# Exploring an antibody interface with a lumazine-binding protein

The target, a Flavobacterium lumazine-binding protein or one domain of it: MEQHEKIRNAVTEFIKAGDNSDTEKLSGILHPNFKNTQHGFFENKGVVIFDKQEYIALVAAKTFGGNPRTLEIVQLDHVGSIAMVKALLKSSKLSFTSFISLVMDENNEWTVIGNFPHITTVS

The starting antibody Fv: VH: EVQLLESGGGLVQPGGSLRLSCAASGFTLDDYAMSWVRQAPGKGLEWVSTIIGPLDNTYDAESVKGRFTISRDNSKNTLYLQMNSLRAEDTAVYYCAKIRFTTPGGKLSPYFEPWGQGTLVTVSS VL: QSALTQPRSVSGSPGQSVTISCTGTRSDIGGITFISWYQQHPGKAPKVIIYDDSKRPSGVPDRFSGSKSGNTASLTISGLQAEDEADYYCSAWTLTQFLFGGGTKVTVL

Here is the predicted structure of the unmutated complex.
Amino acid sequence: MEQHEKIRNAVTEFIKAGDNSDTEKLSGILHPNFKNTQHGFFENKGVVIFDKQEYIALVAAKTFGGNPRTLEIVQLDHVGSIAMVKALLKSSKLSFTSFISLVMDENNEWTVIGNFPHITTVS
Amino acid sequence: EVQLLESGGGLVQPGGSLRLSCAASGFTLDDYAMSWVRQAPGKGLEWVSTIIGPLDNTYDAESVKGRFTISRDNSKNTLYLQMNSLRAEDTAVYYCAKIRFTTPGGKLSPYFEPWGQGTLVTVSS
Amino acid sequence: QSALTQPRSVSGSPGQSVTISCTGTRSDIGGITFISWYQQHPGKAPKVIIYDDSKRPSGVPDRFSGSKSGNTASLTISGLQAEDEADYYCSAWTLTQFLFGGGTKVTVL
């Protein structure tokens, strides 16, 4: 129960930091080995992977984030020092179904280590 | 056959404005990333601005940020560059170019292909 | 201003090899993983000759080769021919910006 609230807070801070272009907070919540993996990017239809540095650069440029999104956590699985969250996010133009993976670091803080978004346009 | 044709260049005074057009044929413009790249007389290539669909995210070189705006009209399959507060150092041939992405090992690798023929902008009193 | 450094010029006789370097700083190369190279003849638009550090587009002769080690990329033209006399530019991408080298004039003696 206490860990579930910490995991929810970490996911919420991850999403809010992206939405607010807050790259300092984002750098603090992302694990050093963070990967954003998605199917497609622009005209490329294959798998594209961004590491922590690349993801933060894209948020800074507002390529990712920079717009408010609603957040609904629809599933949270927690085992020991790992967790997986399924989240639904919606902005004015985009809808996201994202799998967000978390690990506990050496300081017993939850960090976001993976983001797997499925992105569609709002009809 | 994929083609890019720039137009709208000309002579303009410092502080003036100009809008460049790039008509695309042979592909649907909104499916791709597009850039403007310029070349001052006798100088090298300088990236100016990029638009990346489908949300039309834009990126500008620091030298033009706040003065130039890249955009496109997908119904006309045309890319634009609105240039405001023009300076003498903006004098250049302006090329539009399509960006291709490859993904070696899942990492994005872009390059410019094809390029238009360019349109000359001269900023002079 | 270029964040990628190239020599101003290189020259060679027909049949020889020339190599053009393209060097970025570590801070300019942070998110940069791949280099492309462009050939430009006088009065013409640039044309890509190398992408993904070392790949040639269809129609580019195999005497053009690219490589990268650390933060330095190299374009080599072997078997130099008169039509290779042109300006050559490297380019890199930082996810939000494109960088070009200052350009190298290749002269065929």

The site combines a target loop at F41 to N44, a strand at V47 to D51, a helix bearing E54 and A61, a loop at K62 to N67, and a patch around K93. Antibody residues are always marked heavy or light, and numbering is sequential along each chain.

All structures and outcomes here are computed, with nothing measured in a laboratory. Each step is compared with the incumbent, the best design so far.

## Step 1: heavy A33->R and light L95->W

Heavy A33, in CDR-H1, makes no steady target contact, while light L95, in CDR-L3, rests against target E54. These substitutions are likely a large setback, and the incumbent stays.

The variant cannot be placed reliably on the target. Both side chains grow, so crowding is plausible, but neither can be blamed alone.

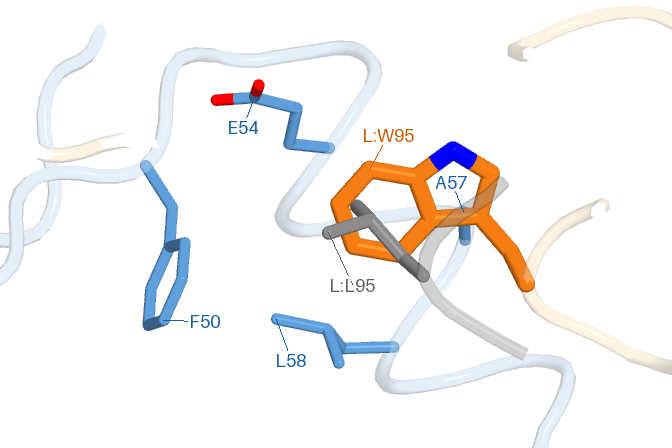
Light L95->W near target F50, E54, A57 and L58, with the old side chain gray, the new one orange and target residues blue. These views use one predicted model apiece and draw its polar contacts as dashes; a bond that most other predictions lack is treated as absent in the text.

## Step 2: heavy Y32->F and heavy K107->L

Heavy Y32, in CDR-H1, lies against target E43, and heavy K107, in CDR-H3, forms a salt bridge with target E54. If this pair is tested, it should come out far behind the incumbent, so it is dropped.

No dependable binding arrangement emerges. The loss of a hydroxyl or of a positive charge could matter, since both residues sit beside acidic partners.

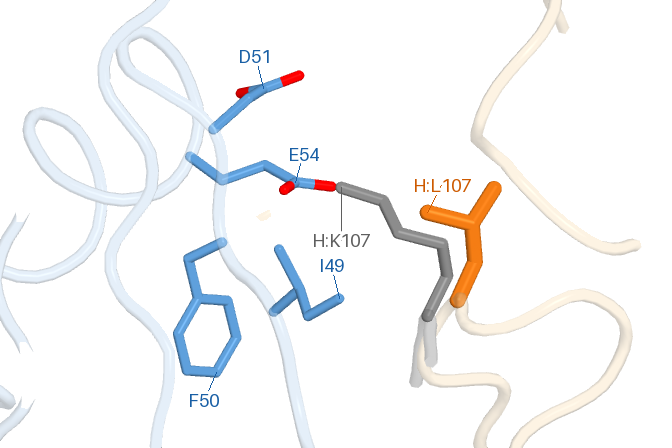
Heavy K107->L, overlaid on the incumbent's pose, near target I49, F50, D51 and E54.

## Step 3: heavy R100->A and heavy L108->R

In CDR-H3, heavy R100 grazes target E43, while heavy L108 nestles among target F41, V48 and F50. The pair is predicted to weaken binding greatly and is discarded.

The modelled complex becomes uncertain. Forcing a charge into a hydrophobic cluster is probably costly, although removing arginine near target E43 may contribute.

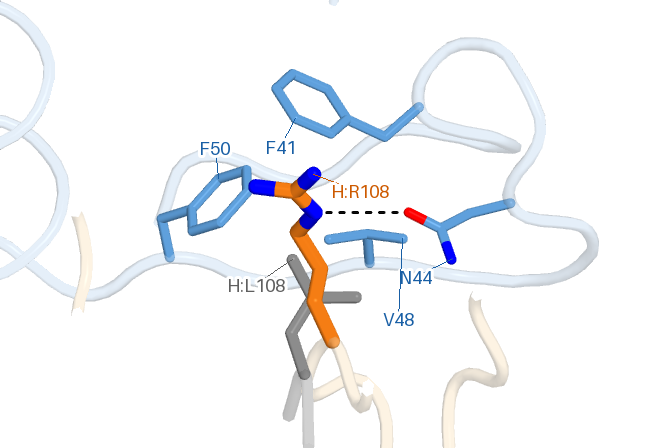
Heavy L108->R near target F41, N44, V48 and F50.

## Step 4: heavy K107->L

The change is heavy K107->L alone, replacing the salt-bridge partner of target E54. The expected hold on the target is looser, and the starting design remains the incumbent.

Again the antibody has no reliable placement. Leucine cannot pair with a carboxylate, which suggests that lysine's charge helps anchor the loop.

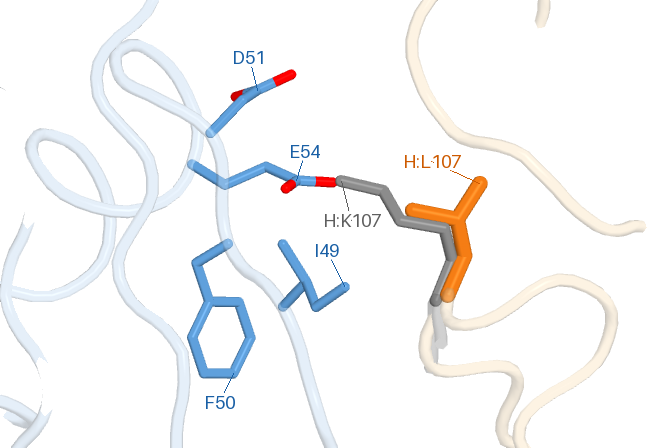
Heavy K107->L, overlaid on the incumbent's pose, beside target I49, F50, D51 and E54.

## Step 5: heavy T103->S

Heavy T103, in CDR-H3, leans on target N44. Substituting serine is likely an improvement, and the variant becomes the incumbent.

Heavy S103 hydrogen-bonds to target N44 and the backbone of target V47, while light T96 loses contact with target A61. Shedding threonine's methyl group may let the hydroxyl approach its partners more easily.

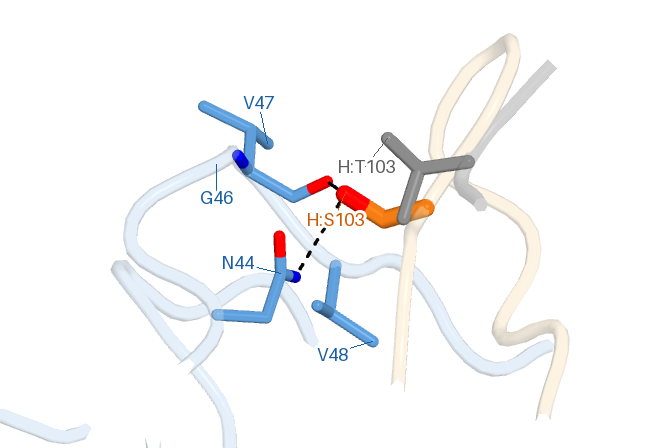
Heavy T103->S near target N44, G46, V47 and V48.

## Step 6: heavy G53->M and heavy F101->Y

Heavy G53, in CDR-H2, brushes target F42. Heavy F101, in CDR-H3, sits against target F41 and F42, and its backbone hydrogen-bonds to target E43. If tested, this pair should trail the incumbent, so it is not kept.

Both new residues retain the old contacts, but heavy K107 loses a salt bridge that the incumbent makes with target D51. The contacts do not reveal which substitution is responsible.

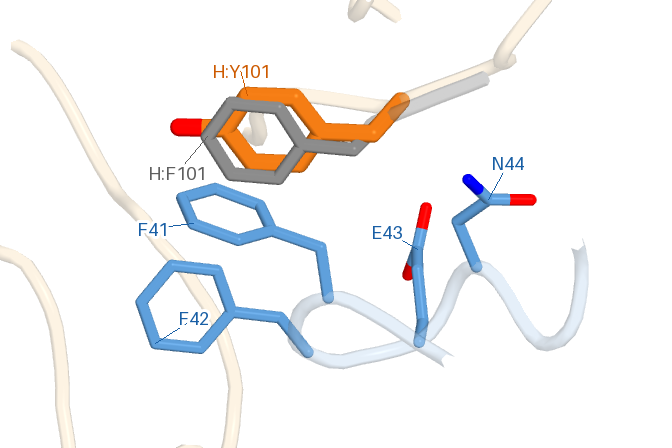
Heavy F101->Y near target F41, F42, E43 and N44.

## Step 7: heavy L55->E and heavy G106->Y

Heavy L55, in CDR-H2, touches target K93, and heavy G106, in CDR-H3, shares a backbone-to-backbone hydrogen bond with target I49. The pair is predicted to improve binding, and both substitutions are carried forward.

Heavy E55 hydrogen-bonds to target N67 and S91 and lies along target N67, K93 and L94. Heavy Y106 keeps the backbone bond and covers target V47 and I49. Neighbouring CDR-H2 residues gain contacts, though hydrogen bonds from heavy Y59 to target T63 and heavy S103 to target V47 disappear. The benefit could come from the polar network, the covered hydrophobic surface or both.

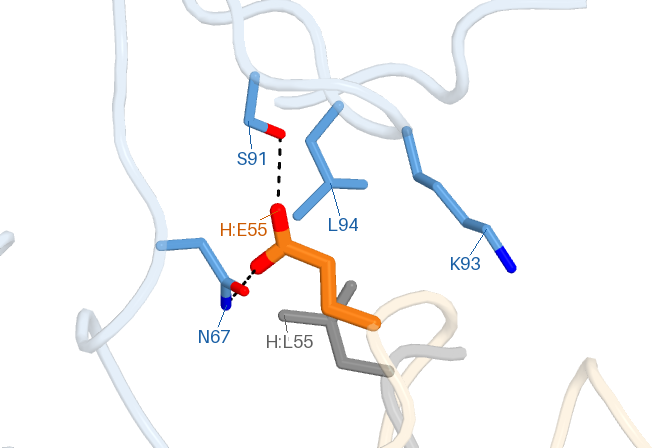
Heavy L55->E near target N67, S91, K93 and L94.

## Step 8: heavy D31->G and heavy F101->Y

The changes affect heavy D31, in CDR-H1, which skims target F42, and heavy F101, which meets target F41, F42 and E43. The predicted hold is tighter, and both join the incumbent.

Local contacts persist, and heavy N57 gains a hydrogen bond to the backbone of target G65. Since heavy Y101 also appears in step 6, the accompanying substitution or the updated background probably matters. Removing an acid near target E43 might help, but neither change is isolated.

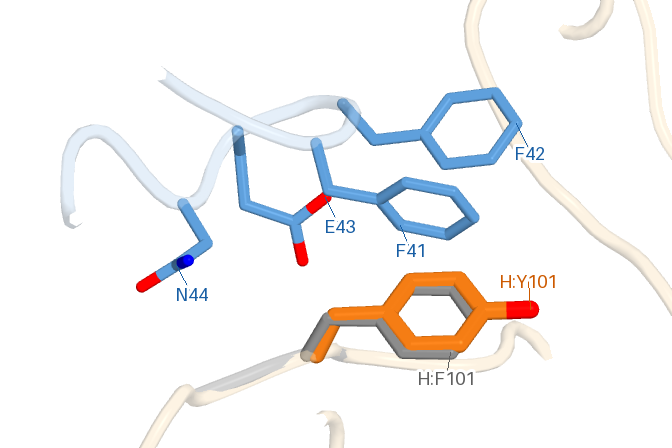
Heavy F101->Y beside target F41, F42, E43 and N44.

## Step 9: heavy E113->D

Heavy E113, in CDR-H3, has no lasting contact with the target. This substitution is likely a wash, and the incumbent stands.

Aspartate makes no steady contact either, although light T96 now touches target A57. Keeping the same charge outside the interface presumably disturbs little.

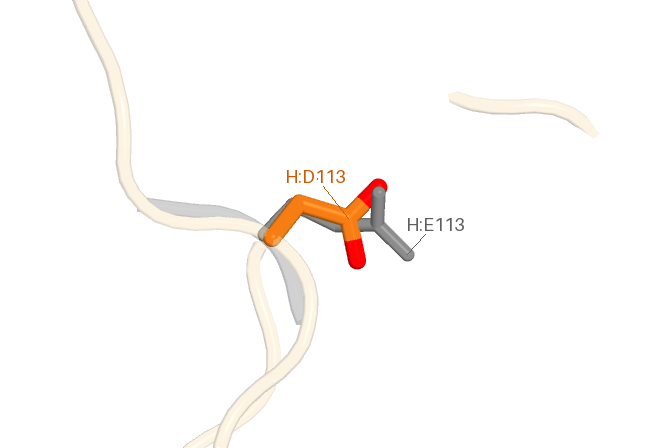
Heavy E113->D, with no target residue close enough to draw.

## Step 10: heavy I52->N and heavy I99->V

Heavy I52, in CDR-H2, fits against target F41, F42 and T63, while heavy I99, in CDR-H3, just reaches target E43. In a test, this pair should fall behind the incumbent, so it is set aside.

Heavy N52 retains only target F42, heavy V99 remains peripheral, and heavy N57 loses its bond to the backbone of target T63. Reduced hydrophobic contact is a plausible cause, though the pair cannot establish it.

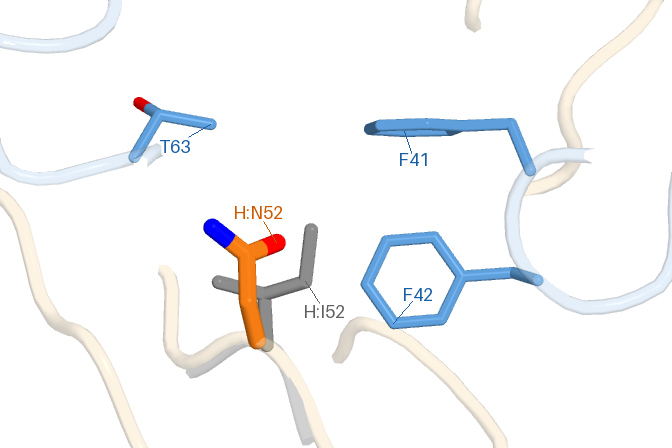
Heavy I52->N near target F41, F42 and T63.

## Step 11: heavy S103->D and heavy K107->T

Heavy S103 hydrogen-bonds to target N44, and heavy K107 pairs with target E54. These substitutions are computed to weaken binding sharply and are rejected.

Heavy D103 keeps its bond, but heavy T107 scarcely reaches target E54. The antibody shifts, gaining a salt bridge from heavy D56 to target K93 while heavy I52 leaves target F41 and F42. A more negative loop probably suits this acidic part of the target poorly.

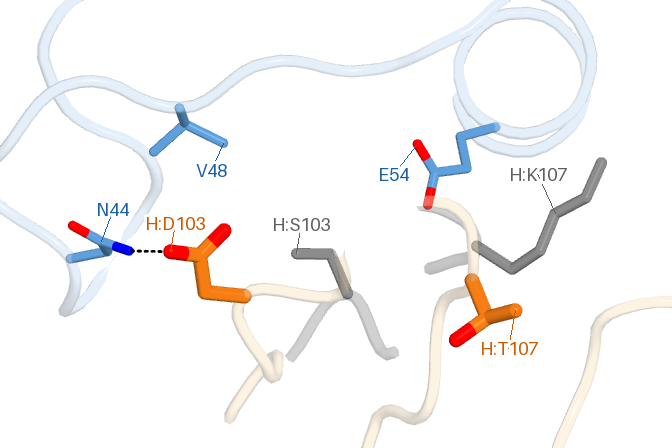
Heavy S103->D and heavy K107->T near target N44, V48 and E54, with the incumbent overlaid on the new pose.

## Step 12: heavy G31->E and heavy N57->I

Heavy G31 makes only glancing contact with target F42. Heavy N57, in CDR-H2, hydrogen-bonds to target N67 and the backbones of target K62, T63 and G65. With both changed, the expected hold is looser, and the incumbent stays.

Heavy I57 merely rests on target T63, heavy E31 stays marginal, and heavy I52 and P54 lose contacts. Isoleucine's side chain cannot hydrogen-bond, and new bonds from heavy Y59 and K107 apparently fail to compensate. The added acid may also contribute.

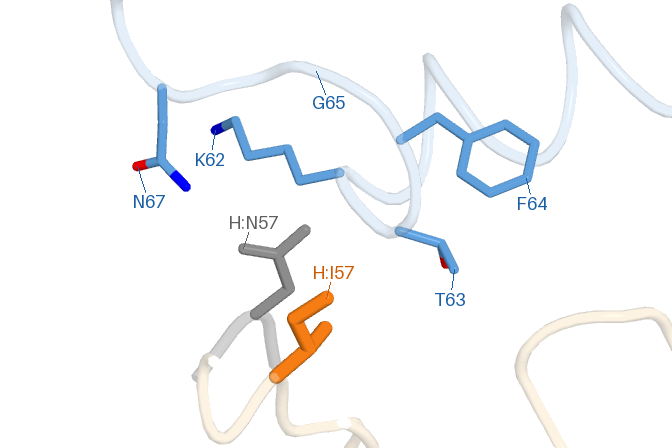
Heavy N57->I near target K62, T63, F64, G65 and N67.

## Step 13: heavy I52->N

Heavy I52, which contacts target F41, F42 and T63, now changes alone. The substitution is likely a setback and is not adopted.

Heavy N52 hydrogen-bonds to target T63 but loses target F41, and heavy N57 again loses its bond to the target T63 backbone. The new polar contact seems a poor trade for a hydrophobic fit against aromatic rings.

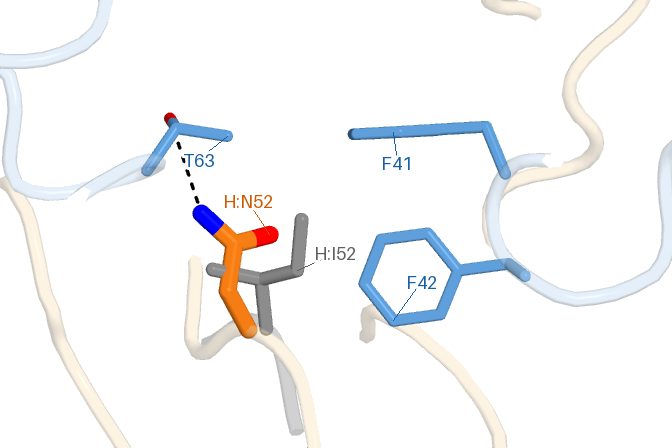
Heavy I52->N beside target F41, F42 and T63.

## Step 14: heavy E55->L

This reverses one substitution from step 7, removing the glutamate that bonds to target N67 and S91. If tested, it should come out behind the incumbent, so heavy E55 stays.

Leucine touches only target K93. Heavy P54 gains a backbone bond to that residue, but heavy I52 and N57 lose contacts. Glutamate thus appears useful in its own right, perhaps by seating the whole of CDR-H2.

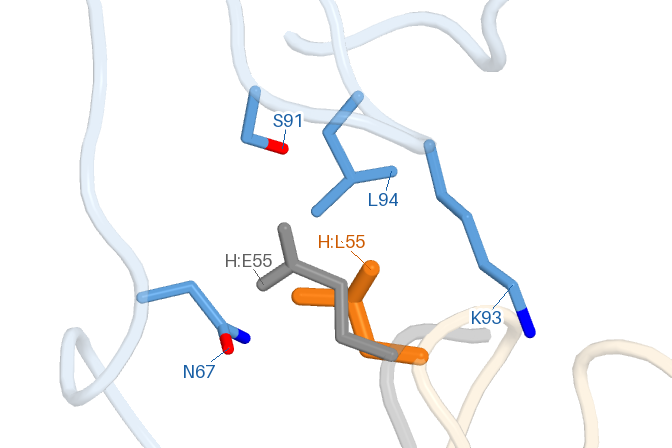
Heavy E55->L near target N67, S91, K93 and L94.

## The resulting design

The best design carries heavy D31->G, L55->E, F101->Y, T103->S and G106->Y. It is predicted to bind far better than the start, with a confidently modelled interface.

Its sequence: VH: EVQLLESGGGLVQPGGSLRLSCAASGFTLDGYAMSWVRQAPGKGLEWVSTIIGPEDNTYDAESVKGRFTISRDNSKNTLYLQMNSLRAEDTAVYYCAKIRYTSPGYKLSPYFEPWGQGTLVTVSS VL: QSALTQPRSVSGSPGQSVTISCTGTRSDIGGITFISWYQQHPGKAPKVIIYDDSKRPSGVPDRFSGSKSGNTASLTISGLQAEDEADYYCSAWTLTQFLFGGGTKVTVL

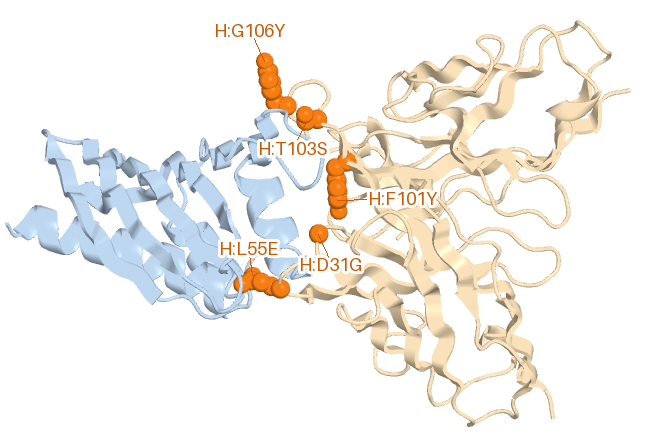
The final complex, with the target pale blue, the antibody pale orange and side chains that differ from the start as orange spheres.

## What this target wants

The predictions favor a hydrophobic centre around target F41 and F42, with isoleucine at heavy 52, an aromatic ring at heavy 101 and leucine at heavy 108. Heavy Y106 covers the target strand, and light L95 meets the helix. Of these positions, only heavy 52 is examined alone.

Around that centre, they favor matched polar partners: heavy E55 for target N67 and S91, heavy N57 for the target backbone around T63, a small hydroxyl side chain at heavy 103 for target N44, and a positive charge at heavy 107 for target E54.

They argue against removing that charge, placing asparagine at heavy 52 or returning heavy 55 to leucine. Less directly, paired substitutions warn against a charge at heavy 108, a hydrophobic side chain at heavy 57, and added bulk at heavy 33 and light 95.